# A nanobody against acyl-CoA thioester hydrolase, one mutation at a time

Let's begin with the surface our nanobody covers on acyl-CoA thioester hydrolase. It is a stretch of beta strands, flanked by a loop near the N-terminus and another near the C-terminus, where valines lie among charged side chains.

Here is the target: MEPGHEVPVAVGSTRSRVEWIDTDAAGIYHNSTVVRWVEAAEAELMRARGLSGYFPAAPRVRYEVDFLAPLFFGQEVVTTVTVVRVGRSSMRLEFEVRGEEHDGRPAYVAARGAYVTVHLDRSSADHGTGAAAAPWPADWLERLGVTGR

And here is the starting nanobody: EVQLLESGGGLVQPGGSLRLSCAASGFTFSKYHMSWVRQAPGKGPEWVSGIIAYVGSTGYARSVEGRFTISRDNSKNTLYLQMNSLRAEDTAVYYCAKSNVIFEEDGGPYFDMRGQGTLVTVSS

Computed backbone of the complex, before any changes:
């Protein structure tokens, strides 16, 4: 009905600021802060695509992060997450953490990487911690723009 | 309408170099992952390389890693493949493909390949 109508890649982004609680005594951010920013951007992605129920059903099973440069107290940060691959019951997302211009230094990529989530079937005979991996719901695949068979 | 136009193929000696281009139109180029896929005579399609929208990370098939470099220029709606140290086994028709997500069920990648491709022949 609507030829040429596209379903673009699923992407989410957030803007954050390095707060004092995020830094060590030298004013340089703790590397672990990256995960918090990444998952905030992931939440924006899933909200925009209407995947209600995603987070409680999709534990993280692998993170890979390259820490490329420091970020400093008060620096603005843009975090971008996109869905790259979707398997039967898994999803690979990739991310970039970009420090904006700060103290005369131009913007730069501070961290980048990828992570994998797995869909859990909480309705199986396994209760709680024993839940098995299950296919992503078909309507979620459509909302993510999956066009394969 | 989505259009993908590959160019830059030709006849080259082993060890030589070529740069492939793919001009894209009919969609918002910057919003899609892009890949190169090749098909050698008598074989099925083989994924060669991919580049991820927004974050820009790249991937390569083991057979080409270290020799080929994928890149994109979103301002020109163009995807590139720089091929160095070419070998006879690289002989194939090369296609570009777009995807919004790569679905990997049952080991088969899914590629939206619309162009005629560009022939690369590495002649010993």
């Amino acid at each position: 009905m609507e030829p040429g109508h596209e379903v673009p890649v699923a992407v989410g982004s957030t803007r954050s600021r390095v707060e004092w609680i995020d830094t060590d005594a030298a004013g340089i951010y703790h590397n672990s802060t990256v995960v918090r920013w990444v998952e905030a951007a992931e939440a924006e992605l899933m909200r925009a695509r209407g995947l209600s129920g995603y987070f409680p059903a999709a534990p993280r099973v692998r993170y890979e992060v390259d820490f490329l440069a420091p970020l400093f107290f008060g620096q603005e940060v843009v975090t971008t997450v996109t869905v790259v691959r979707v398997g039967r019951s898994s999803m690979r997302l990739e991310f970039e953490v970009r420090g904006e211009e700060h103290d005369g230094r131009p913007a730069y990529v501070a961290a980048r990487g990828a992570y994998v989530t797995v869909h859990l079937d909480r309705s199986s005979a396994d209760h709680g911690t024993g839940a098995a991996a299950a296919p992503w719901p078909a309507d979620w695949l459509e909302r993510l723009g999956v066009t394969g068979r | 309408e989505v259009q993908l136009l590959e160019s830059g193929g030709g006849l080259v000696q082993p060890g030589g170099s070529l740069r492939l281009s793919c001009a894209a139109s009919g969609f918002t180029f910057s919003k899609y992952h892009m890949s190169w896929v090749r098909q050698a005579p008598g074989k099925g399609p083989e994924w060669v390389s991919g580049i991820i929208a927004y974050v820009g990370s790249t991937g390569y098939a083991r057979s080409v890693e270290g020799r080929f470099t994928i890149s994109r220029d979103n301002s020109k709606n163009t995807l590139y493949l720089q091929m160095n140290s070419l070998r006879a086994e690289d002989t194939a028709v090369y296609y570009c493909a777009k995807s919004n997500v790569i679905f990997e069920e049952d080991g088969g990648p899914y590629f939206d390949m619309r162009g005629q491709g560009t022939l690369v022949t590495v002649s010993s």

Numbering runs sequentially along each chain, without an antibody scheme. Every structure and outcome we discuss comes from computation, and none has been measured. Each trial puts one mutation into the parent sequence, meaning the best design so far.

## Trial 1: N100R

We start in CDR3, replacing N100 with arginine. The asparagine hydrogen bonds to the backbone of target V7 and G145 and rests against V9 and G145. Relative to the parent sequence, predicted binding deteriorates. No reliable pose emerges, but a long, charged side chain probably cannot reproduce those close backbone bonds.

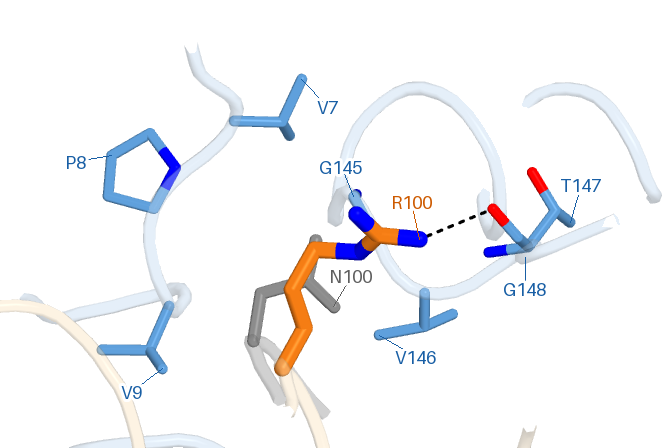
N100R, with the old side chain gray, the new one orange, and target residues including V7, V9 and G145 blue. Each close-up shows one of several predicted models, with close polar atoms joined by dashes; the text goes by what most predictions agree on, which may be fewer bonds.

## Trial 2: Y32V

In CDR1, Y32 lies along target E6, V7 and P8 and hydrogen bonds to E6. Introduced into the parent sequence, Y32V produces a large loss in predicted binding. The binder's placement becomes uncertain. Valine presumably lacks both the reach to cover this loop and a hydroxyl for the glutamate.

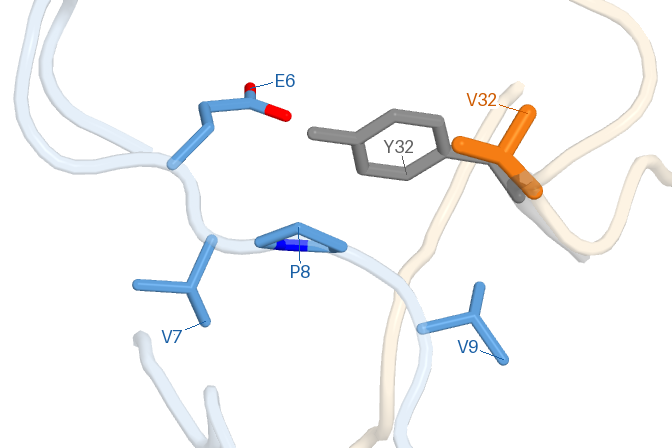
Y32V beside target E6, V7, P8 and V9.

## Trial 3: P109L

Next, leucine replaces P109, a CDR3 residue with no consistent target contact. The binder bearing P109L outperforms the parent sequence in the prediction, so we carry it forward. L109 only grazes target R85, while binder E104 stops packing against that arginine. These contacts hardly explain the gain, though removing proline may let the loop settle differently.

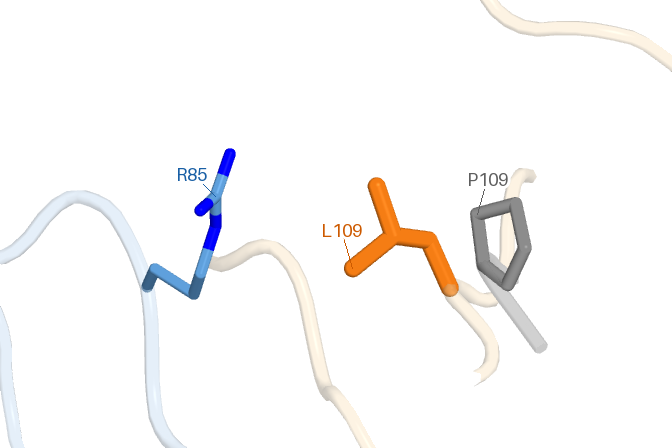
P109L with target R85.

## Trial 4: N100Y

Back to binder N100, which still bonds to the backbone of target V7 and G145 and now touches P8 and G145. Computation places N100Y far below the parent sequence, with no dependable pose. The ring is probably too bulky for the spot where the small amide links the target's terminal loops.

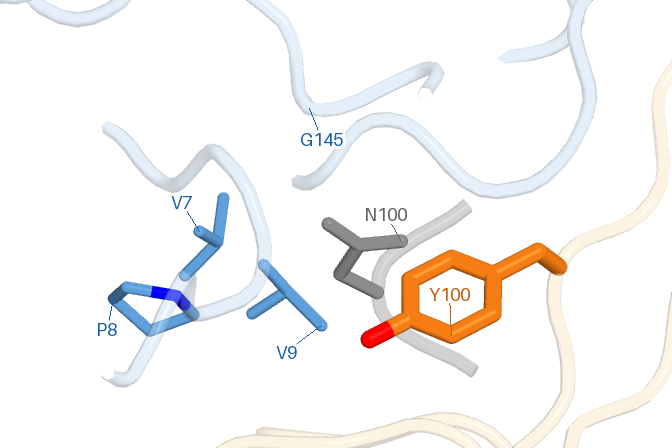
N100Y laid onto the earlier design's pose, near target V7, P8, V9 and G145.

## Trial 5: K31S

K31 in CDR1 leans on target P8 and pairs its backbone with that of V9. Swapped into the parent sequence, K31S impairs predicted binding. Serine keeps the backbone bond but loses P8, and binder I102 loses its packing against target R85. Lysine's long carbon chain seems to be useful as a surface for the proline.

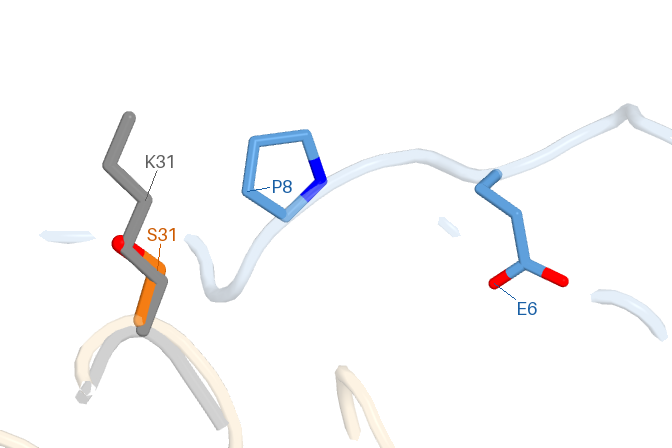
K31S near target E6 and P8.

## Trial 6: H33Y

H33, also in CDR1, sits against target V9 and V84 and hydrogen bonds to the backbone of V83. With tyrosine there, predicted binding worsens sharply. We have no trustworthy pose to inspect, but the longer side chain probably cannot put its hydrogen bond donor where histidine does.

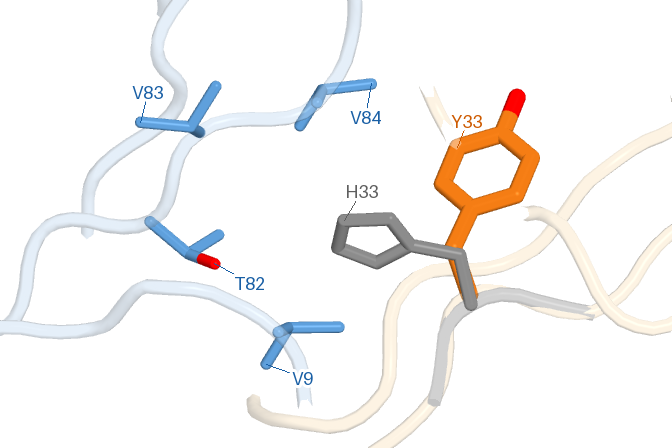
H33Y laid onto the earlier design's pose, with target V9, T82, V83 and V84.

## Trial 7: V101W

Now tryptophan replaces V101 of CDR3, which nestles against target R85, V86 and V146. Relative to the parent sequence, modelled binding deteriorates greatly, and the complex has no clear arrangement. Both side chains are hydrophobic, so the likely trouble is fitting an indole into a space that suits valine.

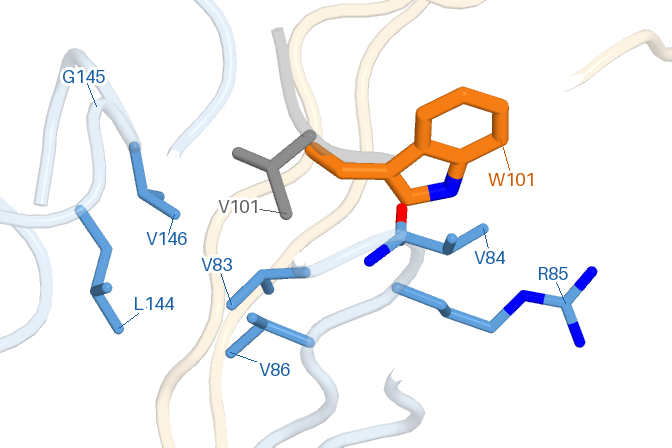
V101W laid onto the earlier design's pose, among target residues including R85, V86 and V146.

## Trial 8: H33V

What about valine in place of binder H33, with its packing on target V9 and V84 and its bond to the V83 backbone? The mutation produces a large loss in predicted binding and leaves the pose unresolved. Valine could offer hydrophobic contact, but its short side chain cannot hydrogen bond, which may be the problem.

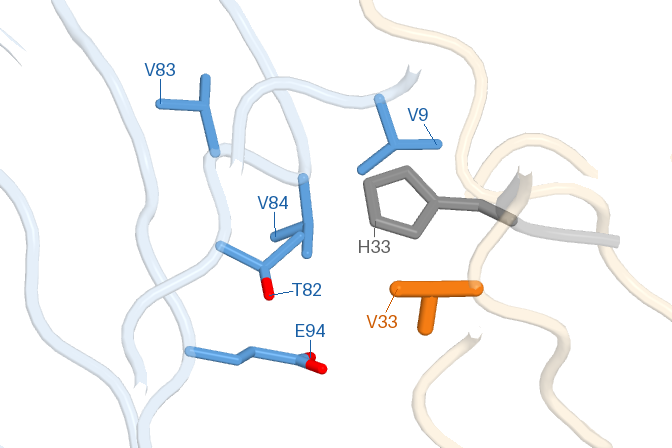
H33V with target V9, T82, V83, V84 and E94.

## Trial 9: I52T

We move to CDR2, where I52 touches target V84. The binder bearing I52T is predicted to outperform the parent sequence, and this mutation joins P109L. Threonine keeps the V84 contact while touching and hydrogen bonding to target E94. Elsewhere, binder Y54 gains contact with target T82, and binder R114 forms a salt bridge with target E6. Threonine plausibly suits this mixed patch by offering a methyl group to the valine and a hydroxyl to the glutamate.

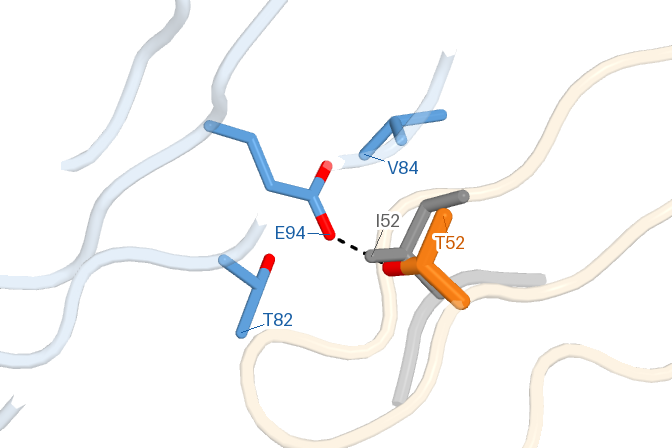
I52T beside target T82, V84 and E94.

## Trial 10: V101A

Here we shorten binder V101, which contacts target R85, V86 and V146, to alanine. The prediction places V101A below the parent sequence. Alanine only brushes target V84 and V86. Binder Y32 gains contacts with target E6 and V7, while binder K98 and R114 lose their salt bridges to E6 and binder D112 moves away from that like charge. Taken with the tryptophan result, this suggests a hollow that needs filling but has limited room.

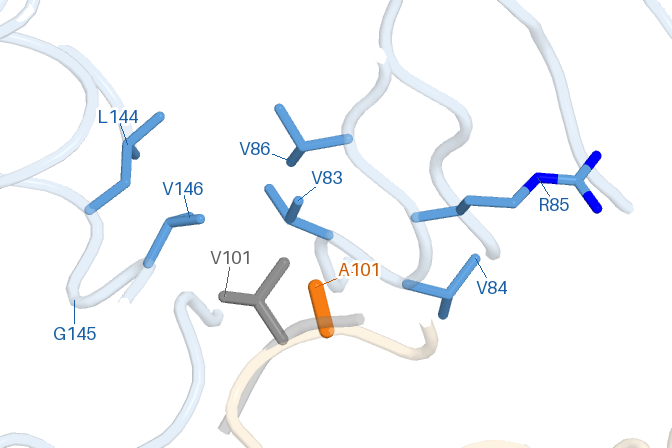
V101A among target residues including V84, R85, V86 and V146.

## Trial 11: V55N

V55 of CDR2 lies against target E94, F95, E96 and R112. Swapped into the parent sequence, V55N severely impairs predicted binding, and no convincing pose remains. Despite the charges nearby, valine probably rests on the nonpolar parts of those residues, where an amide would shed water without finding good partners.

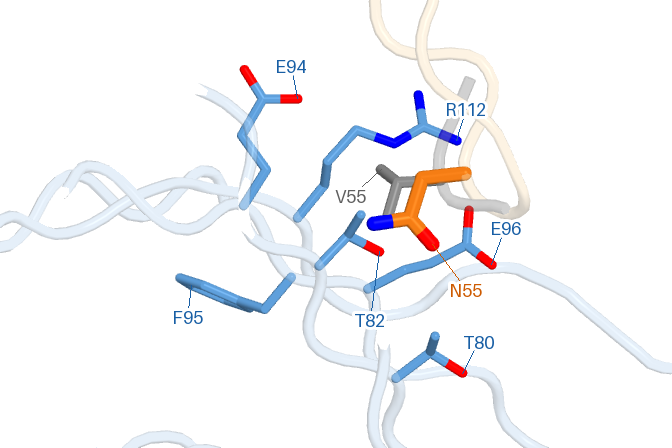
V55N near target residues including E94, F95, E96 and R112.

## Trial 12: F103I

In CDR3, F103 rests on target V86 and V146. With isoleucine there, predicted binding improves greatly, and F103I enters the parent sequence. I103 keeps V146 and exchanges V86 for target R149. Binder T28 gains a backbone hydrogen bond to target E6 and binder Y32 packs against it, while binder K98, D112 and R114 lose their charge interactions with it. The smaller, branched side chain may seat better against the C-terminal loop, though the shifts around E6 could also contribute.

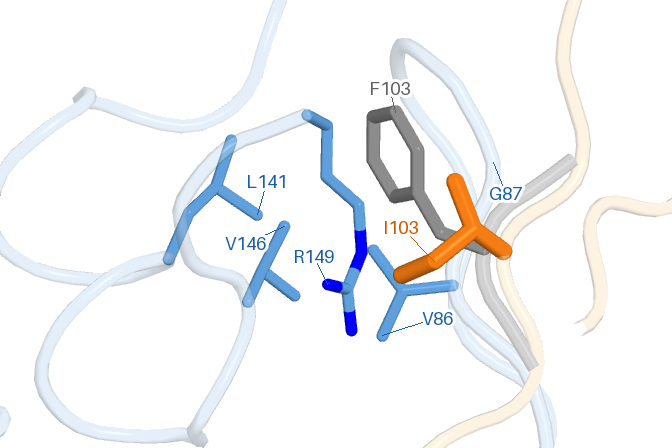
F103I with target residues including V86, V146 and R149.

## Trial 13: E104L

Next door, leucine replaces binder E104, which in the current parent sequence lies against target R85 and pairs its backbone with V86. Computed binding deteriorates steeply. Leucine still touches R85, but the backbone bond disappears. Binder T28 loses its bond to target E6 and binder V55 loses target E96, although binder K98 regains its E6 salt bridge. A negative charge near the arginine may help hold this part of CDR3 in place.

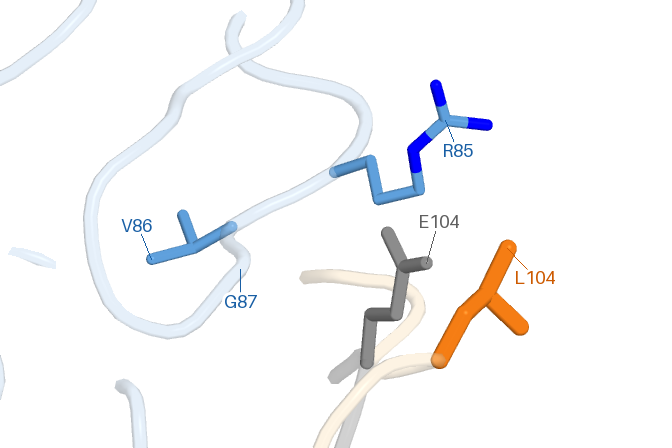
E104L beside target R85, V86 and G87.

## Trial 14: I102V

Binder I102 pairs its backbone with target V84 and V86, much as a neighbouring strand would, and leans on R85. Introducing I102V produces a loss in predicted binding. Valine keeps all of these contacts, so they don't explain the result. Perhaps the missing carbon makes the packing less snug.

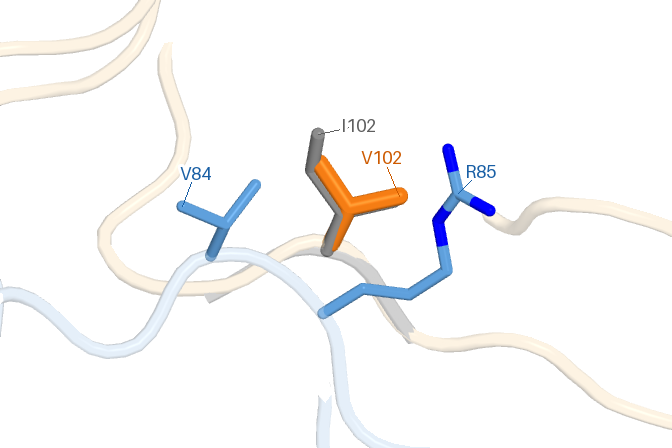
I102V with target V84 and R85.

## Trial 15: T52L

We return to binder T52, which touches target V84 and E94 and hydrogen bonds to the latter. The binder bearing T52L is predicted to underperform the parent sequence. Leucine touches both residues but cannot make the bond. Binder H33 and V55 gain packing around target T82, while binder T28 and Y32 lose their bonds to target E6. With threonine ahead of both isoleucine and leucine, its hydroxyl is the likely advantage.

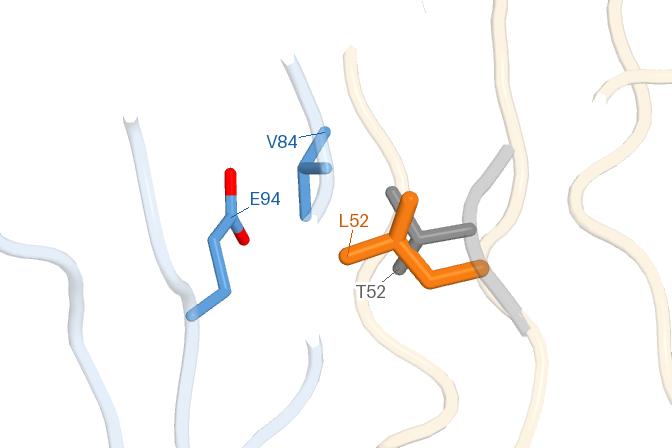
T52L beside target V84 and E94.

## Trial 16: I103D

Now aspartate replaces binder I103, which sits against target V146 and R149. Computation places I103D far below the parent sequence, without a credible pose. You might imagine a salt bridge to the arginine, but losing hydrophobic contact and putting a charge beside V146 probably cost more than it could repay.

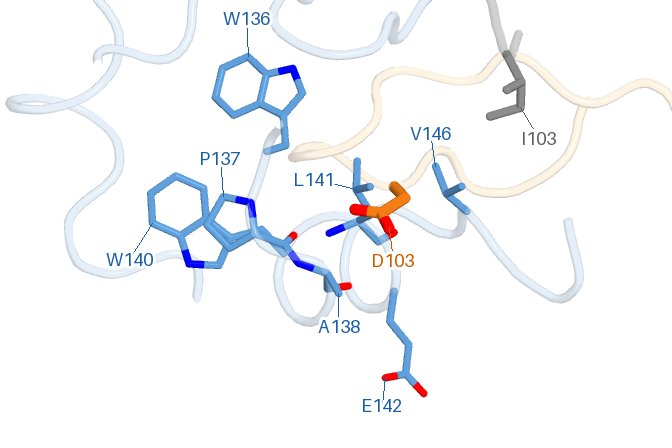
I103D laid onto the earlier design's pose, near target residues including L141, E142 and V146.

## Trial 17: H33L

Binder H33 still contacts target V9 and V84 and bonds to the V83 backbone. Swapping in leucine greatly impairs predicted binding and leaves the binder's position in doubt. Leucine is fairly close to histidine in size, so, together with tyrosine and valine, it points to a need for the imidazole's particular shape and hydrogen bond.

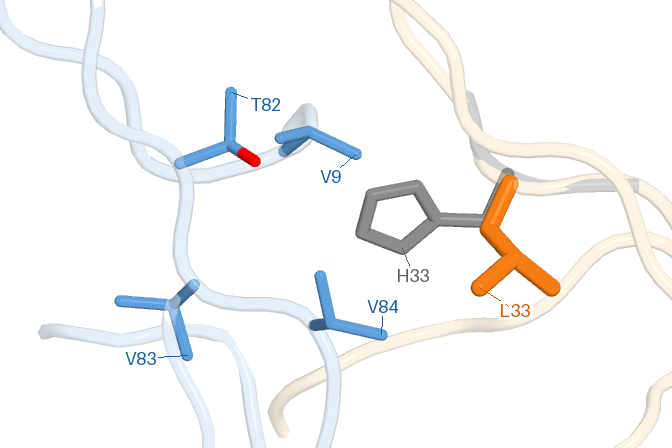
H33L laid onto the earlier design's pose, with target V9, T82, V83 and V84.

## The design with I52T, F103I and P109L

Our best design overall is the one from trial 12, carrying I52T, F103I and P109L. It is predicted to bind far better than the starting nanobody, and its interface is modelled with confidence.

Here is its sequence: EVQLLESGGGLVQPGGSLRLSCAASGFTFSKYHMSWVRQAPGKGPEWVSGITAYVGSTGYARSVEGRFTISRDNSKNTLYLQMNSLRAEDTAVYYCAKSNVIIEEDGGLYFDMRGQGTLVTVSS

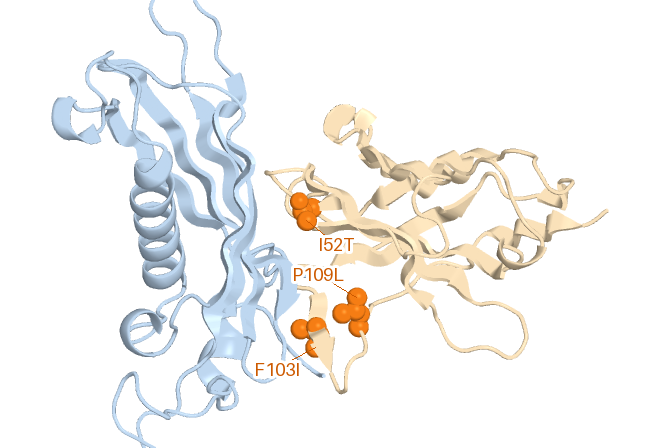
The whole final complex, with the target pale blue, the binder pale orange, and the side chains changed by I52T, F103I and P109L as orange spheres.

So what does this target want? Along its N-terminal loop, the predictions favor binder K31 against target P8 and binder Y32 reaching target E6. They favor compact polar groups where the target offers its backbone, with binder H33 at target V83 and binder N100 between target V7 and G145. On the strands, they favor binder T52, with a hydroxyl for target E94, and the nonpolar binder V55.

In the rest of CDR3, the predictions favor backbone pairing with target V84 and V86, supported by the binder's branched hydrophobic V101, I102 and I103, with its E104 near target R85. Leucine is preferred to proline at binder position 109, for reasons that remain unclear.

By the same predictions, you should avoid bulky replacements at binder positions 100 and 101, shorter side chains at 31, 32, 101 and 102, polar ones at 55 and 103, and hydrophobic substitutes for the polar groups at 33, 52 and 104.